# Mutations at the interface of a minibinder with a Spiroplasma NUDIX hydrolase

A tryptophan on a helix of the target, a NUDIX hydrolase from Spiroplasma, offered its broad ring to two helices of a 76-residue minibinder. All structures and outcomes reported here were computed and remain unverified by experiment.

Target sequence: MGRSPKINMKKEWVKLIKVEFMHGVEEPWCNNKGVAILPFIIKDDGSRYFMQTCESNPLFNKNKLGKYSSITGGVENNNPLETVYNEMWEETGIFLTKDRPIYFLGTHYASKISTKVWYYYAIDLTALNLDINDKYYGVGDGTIGENSLYSKFIPETELGFQTILFLWQFMVSYSIL

Starting binder sequence: MEAVMEEFRQALQEGMRLGDQIEEAGEETEETRRLEREIRRLGNLIFKKAMKGELTSAEAHNIAQSAADVVKRIRQ

This tryptophan, Trp89, met binder residues Met5, Phe8, Gly43, Ile46 and Phe47. Nearby, a target loop running from Asp134 to Val139 lay mainly against the binder's first helix. Each step mutated the running best, initially the starting design. All mutations were in the binder, and residues numbered above 76 belong to the target.

## Step 1: Leu45 to Glu and Phe47 to Tyr

On the second helix, Phe47 rested against target Asn86, Trp89 and Phe95, while Leu45 had no lasting contact. With both mutated, the binder was predicted to bind more tightly, and it became the running best. Tyr47 kept the ring contacts and added hydrogen bonds to Asn86 and the backbone of Tyr85 and Asn86. Its hydroxyl was the likelier source of the gain, since Glu45 made no steady contact.

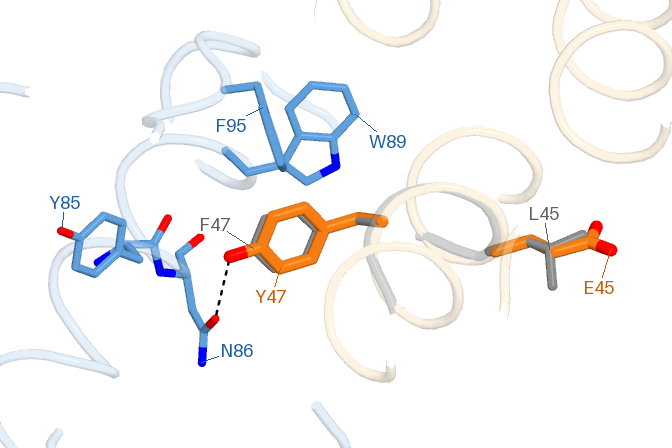
Phe47 to Tyr and Leu45 to Glu, with old side chains gray, new ones orange, and target Tyr85, Asn86, Trp89 and Phe95 blue. The close-ups each come from a single predicted structure, whose polar contacts are dashed; the discussion ignores those that don't recur across predictions.

## Step 2: Ile46 to Asp and Tyr47 to Asn

Ile46 only grazed target Trp89, whereas Tyr47 both covered it and formed hydrogen bonds nearby. Computed binding for this variant was far weaker than that of the running best. No reliable pose emerged. Removing a ring and placing a carboxylate beside the tryptophan probably suited this hydrophobic patch poorly.

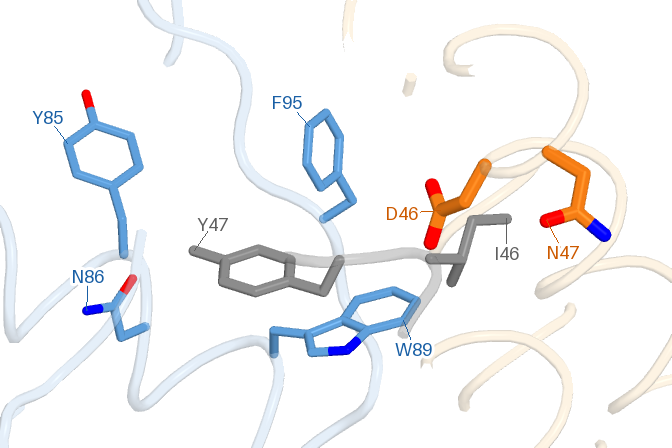
Ile46 to Asp and Tyr47 to Asn, overlaid on the earlier pose near target Asn86, Trp89 and Phe95.

## Step 3: Met5 to Lys and Tyr47 to Glu

Met5 and Tyr47 reached target Trp89 and Phe95 from different helices. The mutations were expected to leave the binder much less able to bind, and it could not be placed with confidence. Charged groups are costly to withdraw from water, which likely made them poor covers for these aromatic rings.

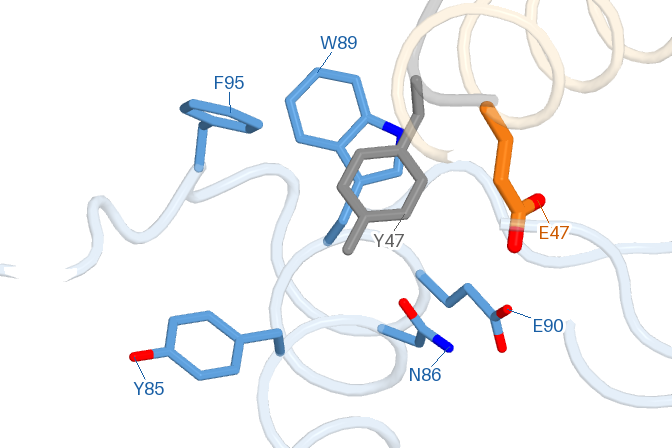
Tyr47 to Glu, overlaid on the earlier pose near target Trp89, Glu90 and Phe95.

## Step 4: Arg9 to Lys and Lys52 to Arg

Arg9, on the first helix, lay against target Gly93 and Ile94; Lys52, on the second, had no regular partner. Taken as a pair, the mutations appeared to disfavor predicted binding strongly. The pose was uncertain, and the contacts did not explain so large an effect from charge-preserving exchanges.

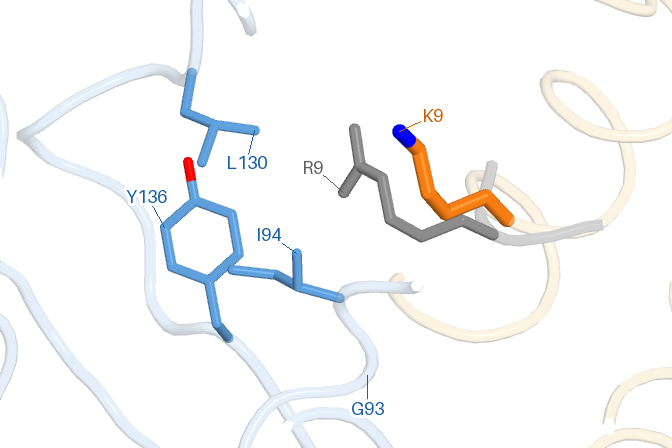
Arg9 to Lys near target Gly93, Ile94, Leu130 and Tyr136.

## Step 5: Arg40 to Tyr and Tyr47 to Asn

Arg40 leaned on target Val139, and Tyr47, two turns along the same helix, on Asn86, Trp89 and Phe95. This binder was predicted to bind far more loosely and had no dependable pose. The result echoed step 2, pointing to their shared loss of the Tyr47 ring, although neither step isolated it.

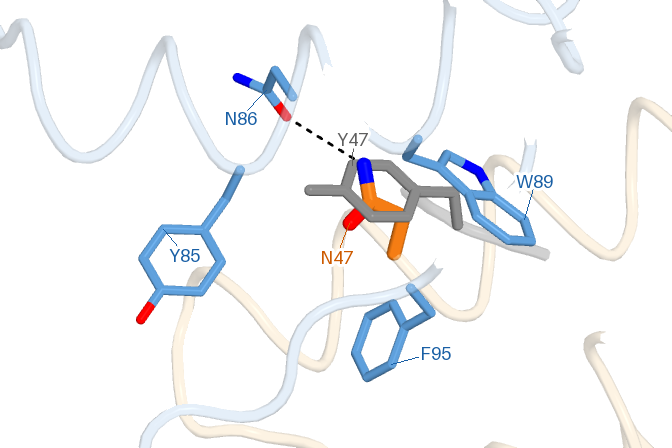
Tyr47 to Asn beside target Tyr85, Asn86, Trp89 and Phe95.

## Step 6: Arg17 to Tyr and Lys52 to Tyr

Arg17 brushed target Asp134 and Tyr137 from the first helix, and Lys52 made no steady contact. Modelled binding was weaker than that of the running best. Tyr52 gained a hydrogen bond to target Glu82, while Tyr17 only skimmed Tyr137. Losing a positive charge near Asp134 may have outweighed the new bond.

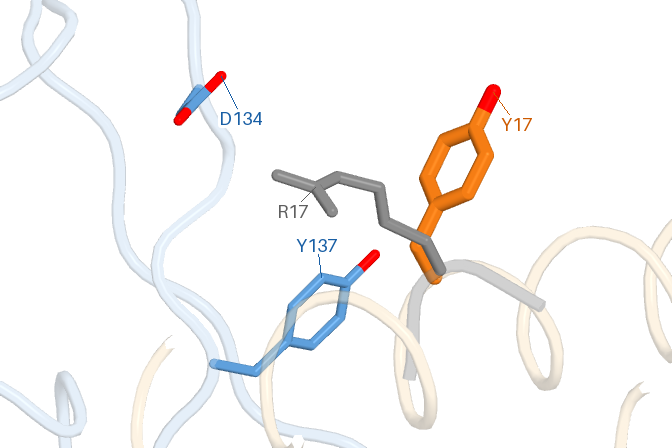
Arg17 to Tyr beside target Asp134 and Tyr137.

## Step 7: Arg9 to Ala and Met16 to Leu

Arg9 contacted target Gly93 and Ile94, and Met16 lay on Tyr137. The mutations were predicted to leave the binder better able to bind, and both were carried forward. The pose shifted: Ala9 and Leu12 met Trp89, while Leu16 stayed on Tyr137. Binder Gln13 traded a hydrogen bond to the Lys135 backbone for one to that of Thr92, and Arg17 took over at Lys135. A small residue at position 9 plausibly let the first helix settle against the tryptophan, though Leu16 may also have contributed.

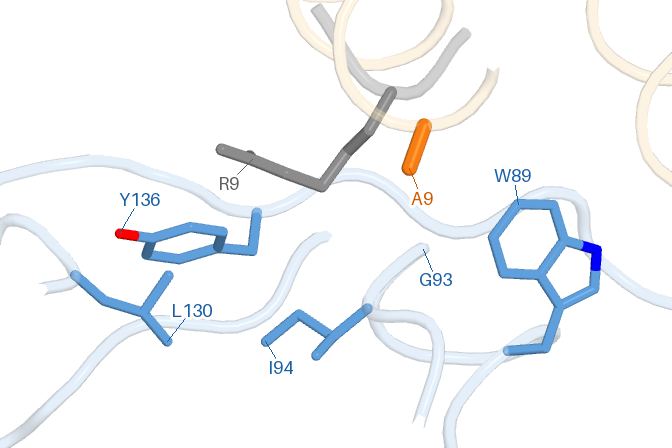
Arg9 to Ala near target Trp89, Gly93 and Ile94.

## Step 8: Asp20 to Phe and Arg40 to Ile

Asp20 formed a salt bridge with target Lys135 and a hydrogen bond with Tyr137. Arg40 bonded to the Gly138 backbone and touched Val139. Together, the mutations appeared highly unfavorable to computed binding, leaving no trustworthy pose. Neither new side chain could supply those polar links, which probably helped hold the target loop.

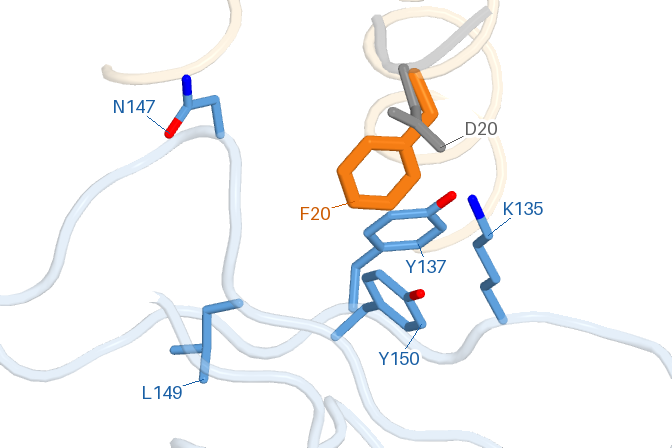
Asp20 to Phe, overlaid on the earlier pose near target Lys135, Tyr137 and Tyr150.

## Step 9: Ala9 to Arg and Gly43 to Ala

Both residues met target Trp89, Ala9 by packing and Gly43 through a backbone hydrogen bond. The mutated binder was predicted to bind much more loosely. In a shifted pose, Arg9 scarcely reached Gly93, Leu130 and Tyr136, and Ala43 lay on Val139. Binder Arg17 and Glu24 lost their salt bridges to the loop. Added bulk at either position may have pushed the helices away from the tryptophan.

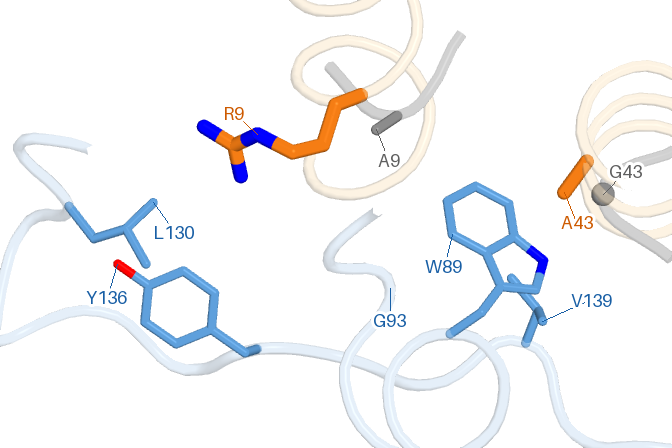
Ala9 to Arg and Gly43 to Ala near target Trp89, Gly93, Tyr136 and Val139.

## Step 10: Leu16 to Gln and Tyr47 to Phe

Leu16 covered target Tyr137, and Tyr47 hydrogen-bonded to Tyr85 and Asn86. The variant's expected binding fell far below that of the running best. Phe47 kept the packing without those bonds. Gln16 stayed on Tyr137 and bonded to its backbone, but binder Arg40 lost its bond to Gly138. As in step 1, the hydroxyl seemed to matter, although a polar residue at position 16 could share the blame.

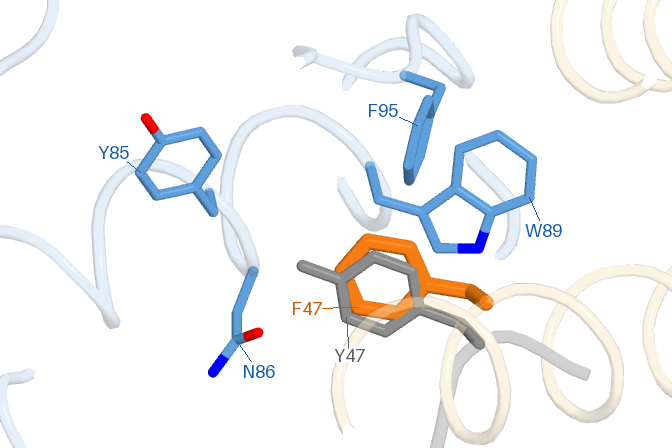
Tyr47 to Phe beside target Tyr85, Asn86, Trp89 and Phe95.

## Step 11: Glu2 to Asp and Leu16 to Ile

Glu2, at the start of the first helix, touched target Thr97, while Leu16 touched Tyr137. The mutations were predicted to leave the binder far less able to bind. Both replacements kept their partners, yet Met5 and Gly43 lost their interactions with Trp89, and Arg40 came off Val139. Isoleucine branches close to the backbone and may have disturbed the fit, but the local contacts offered no clear explanation.

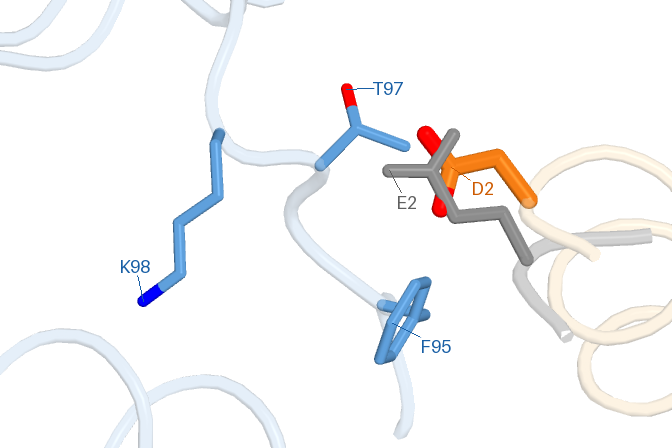
Glu2 to Asp near target Phe95, Thr97 and Lys98.

## Step 12: Glu2 to Gln and Ala9 to Ser

Glu2 rested on target Thr97 and Ala9 on Trp89. This pair appeared roughly neutral for predicted binding and was not kept. Gln2 still met Thr97, and Ser9 held Trp89 while adding a hydrogen bond to the Gly93 backbone; binder Leu12 lost touch with Trp89. Serine was apparently small enough for the space, and the charge at position 2 seemed dispensable.

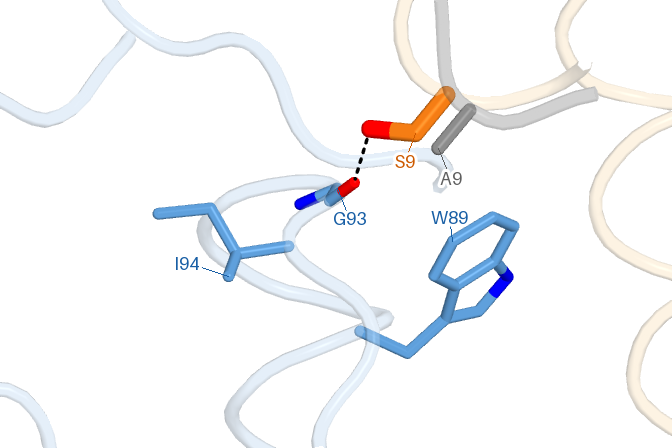
Ala9 to Ser beside target Trp89, Gly93 and Ile94.

## Step 13: Leu12 to Tyr and Arg37 to Ala

Leu12 bridged target Trp89 and Val139, whereas Arg37 had no stable contact. The resulting binder was modelled as binding far more loosely. Tyr12 lay along Tyr137 to Val139 and bonded to the Gly138 backbone. Despite some gains elsewhere, binder Arg40 lost Gly138 and Val139, and Glu24 lost its salt bridge with Lys135. The larger ring probably displaced Arg40 from the loop.

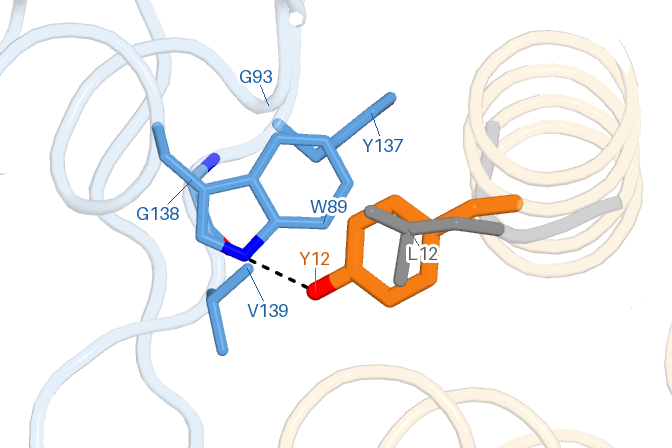
Leu12 to Tyr near target Trp89, Tyr137, Gly138 and Val139.

## Step 14: Gln13 to Trp and Asn44 to Arg

Gln13 touched target Tyr136 and bonded to the backbone of Thr92 and Tyr137; Asn44 touched Val139. Predicted binding was stronger than that of the running best, and both mutations were retained. Trp13 preserved those hydrogen bonds while spreading over Gly93, Ile94, Leu130, Tyr136 and Tyr137. Arg44 bonded to the Val139 backbone and extended to Asp141 and Gly142.

The indole likely filled a largely hydrophobic recess, and the arginine may have suited the acidic stretch of the loop. Together they apparently outweighed the loss of Leu12's contact with Trp89 and Tyr47's bond to Tyr85.

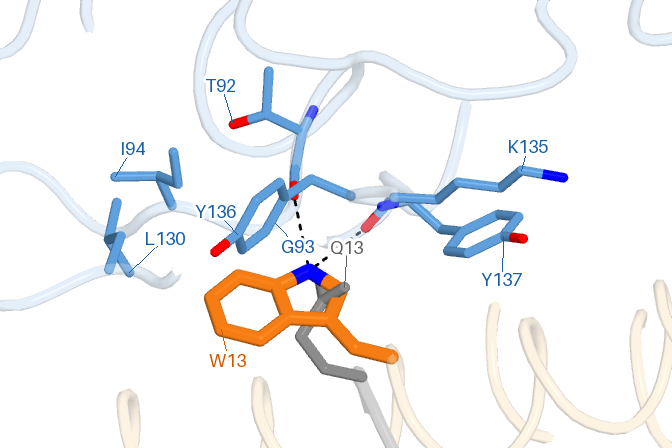
Gln13 to Trp among target Thr92, Gly93, Ile94, Leu130, Tyr136 and Tyr137.

## Step 15: Arg40 to Gln and Tyr47 to Arg

Arg40 held target Gly138 and Val139, and Tyr47 engaged Asn86, Trp89 and Phe95. The mutations were expected to leave the binder much less able to bind, and its placement became uncertain. Arginine presumably could not reproduce the tyrosine's fit, while the shorter Gln40 may have fallen short of the loop.

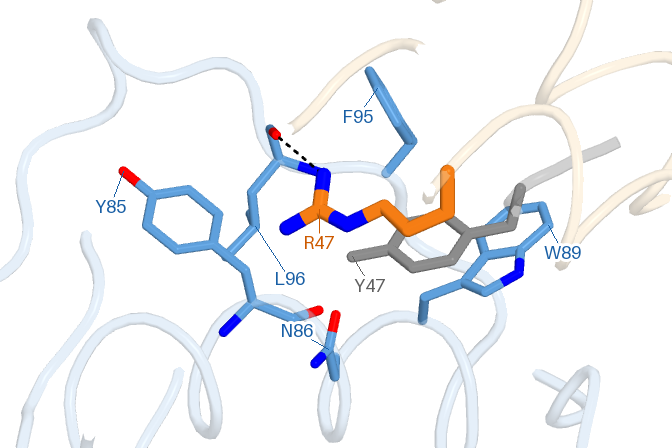
Tyr47 to Arg beside target Asn86, Trp89 and Phe95.

## Step 16: Glu2 to Ala and Ala9 to Leu

Glu2 lay against target Thr97, and Ala9 against Trp89. In combination, the mutations appeared to disfavor modelled binding sharply, and no convincing pose resulted. Crowding of the tryptophan by Leu9 would agree with steps 7 and 9, although trimming Glu2 could also have cost binding.

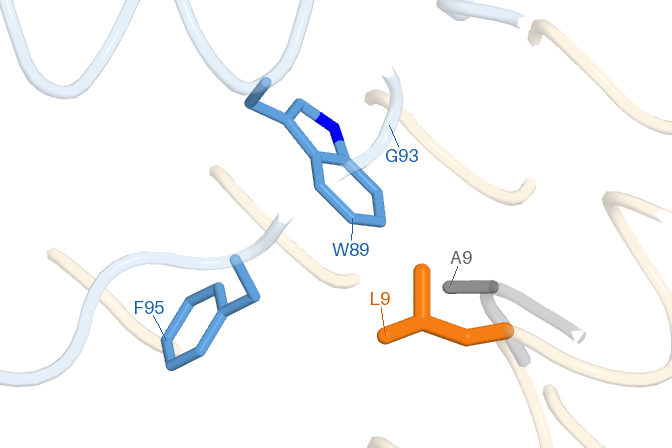
Ala9 to Leu near target Trp89, Gly93 and Phe95.

## Step 17: Trp13 to Lys and Arg44 to Asn

Trp13 sat among target Gly93, Ile94, Leu130 and Tyr136, and Arg44 ran from Val139 to Gly142. With these replaced, the binder was predicted to bind far more loosely. Lys13 touched Tyr136 and formed a salt bridge with Asp134, but binder Arg17 lost its own bridge there. Asn44 reached only Val139. Exchanging one salt bridge for another probably did little to repay the lost packing.

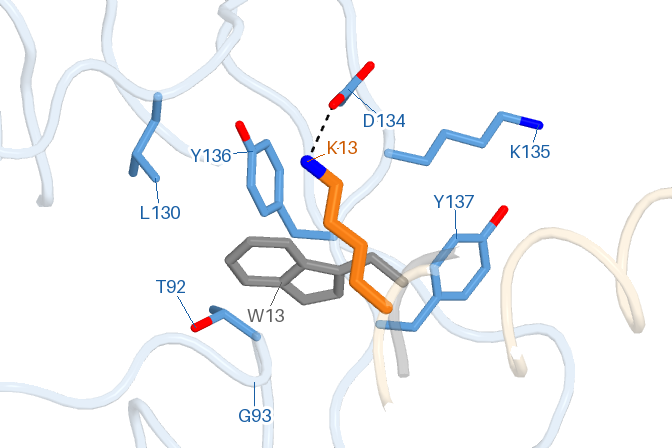
Trp13 to Lys near target Leu130, Asp134, Tyr136 and Tyr137.

## Step 18: Arg40 to Leu and Arg44 to Glu

Both arginines hydrogen-bonded to the target backbone, at Gly138 and Val139 respectively. Computed binding was far weaker than that of the running best. Leu40 still lay on Val139 and Glu44 grazed it, but both bonds were gone. The pose shifted, and binder Arg17 and Glu24 lost their links to Lys135. The missing donors, and possibly repulsion between Glu44 and target Asp141, were the likely causes.

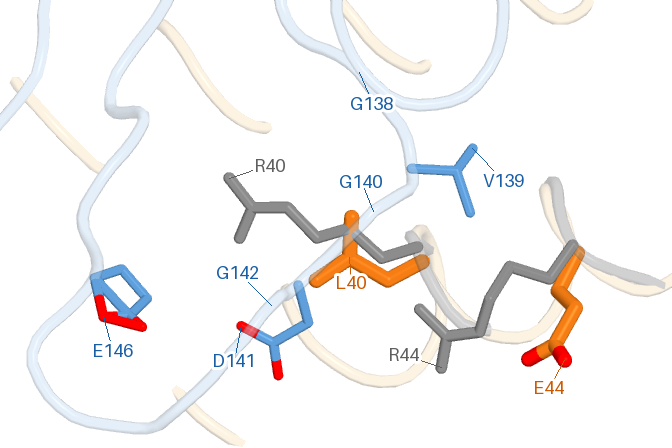
Arg40 to Leu and Arg44 to Glu beside target Gly138, Val139, Asp141 and Glu146.

## The final design

The overall best was the design from step 14, predicted to bind far better than the start. It carried Arg9 to Ala, Gln13 to Trp, Met16 to Leu, Asn44 to Arg, Leu45 to Glu and Phe47 to Tyr.

Final binder sequence: MEAVMEEFAQALWEGLRLGDQIEEAGEETEETRRLEREIRRLGREIYKKAMKGELTSAEAHNIAQSAADVVKRIRQ

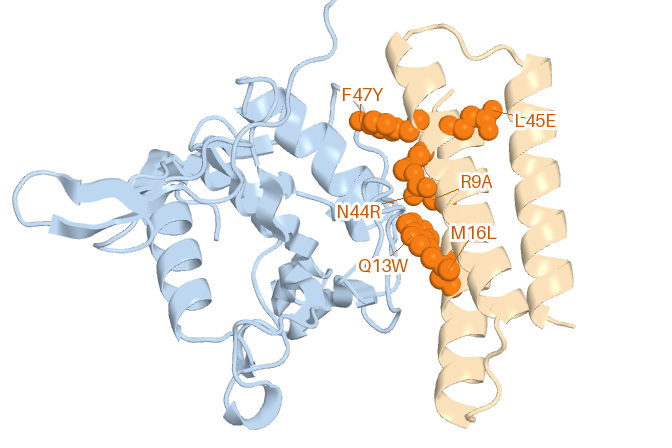
The final complex, with the target pale blue, the binder pale orange, and side chains that differ from the start as orange spheres.

## What the target wants from a binder

Because mutations came in pairs, preferences at single positions remain inferences. Around target Trp89 and Phe95, the predictions favored close hydrophobic cover from binder Met5, Phe8 and Tyr47, with the tyrosine also hydrogen-bonding to Asn86. They favored small residues facing the tryptophan: Ala or Ser at binder position 9, and probably Gly at 43.

Along the target loop, they favored a large aromatic residue at binder position 13 and leucines at 12 and 16. Polar partners surrounded this core: Arg17 for target Asp134, Asp20 for Tyr137, Glu24 for Lys135, and arginines at 40 and 44 for the backbone of Gly138 and Val139.

The predictions disfavored variants that replaced Tyr47 or Arg40, introduced charge against the aromatic patch, added much bulk at positions 9 or 12, or placed an acid at 44. A new hydrogen bond or salt bridge was generally not enough when existing links to the loop were lost with it.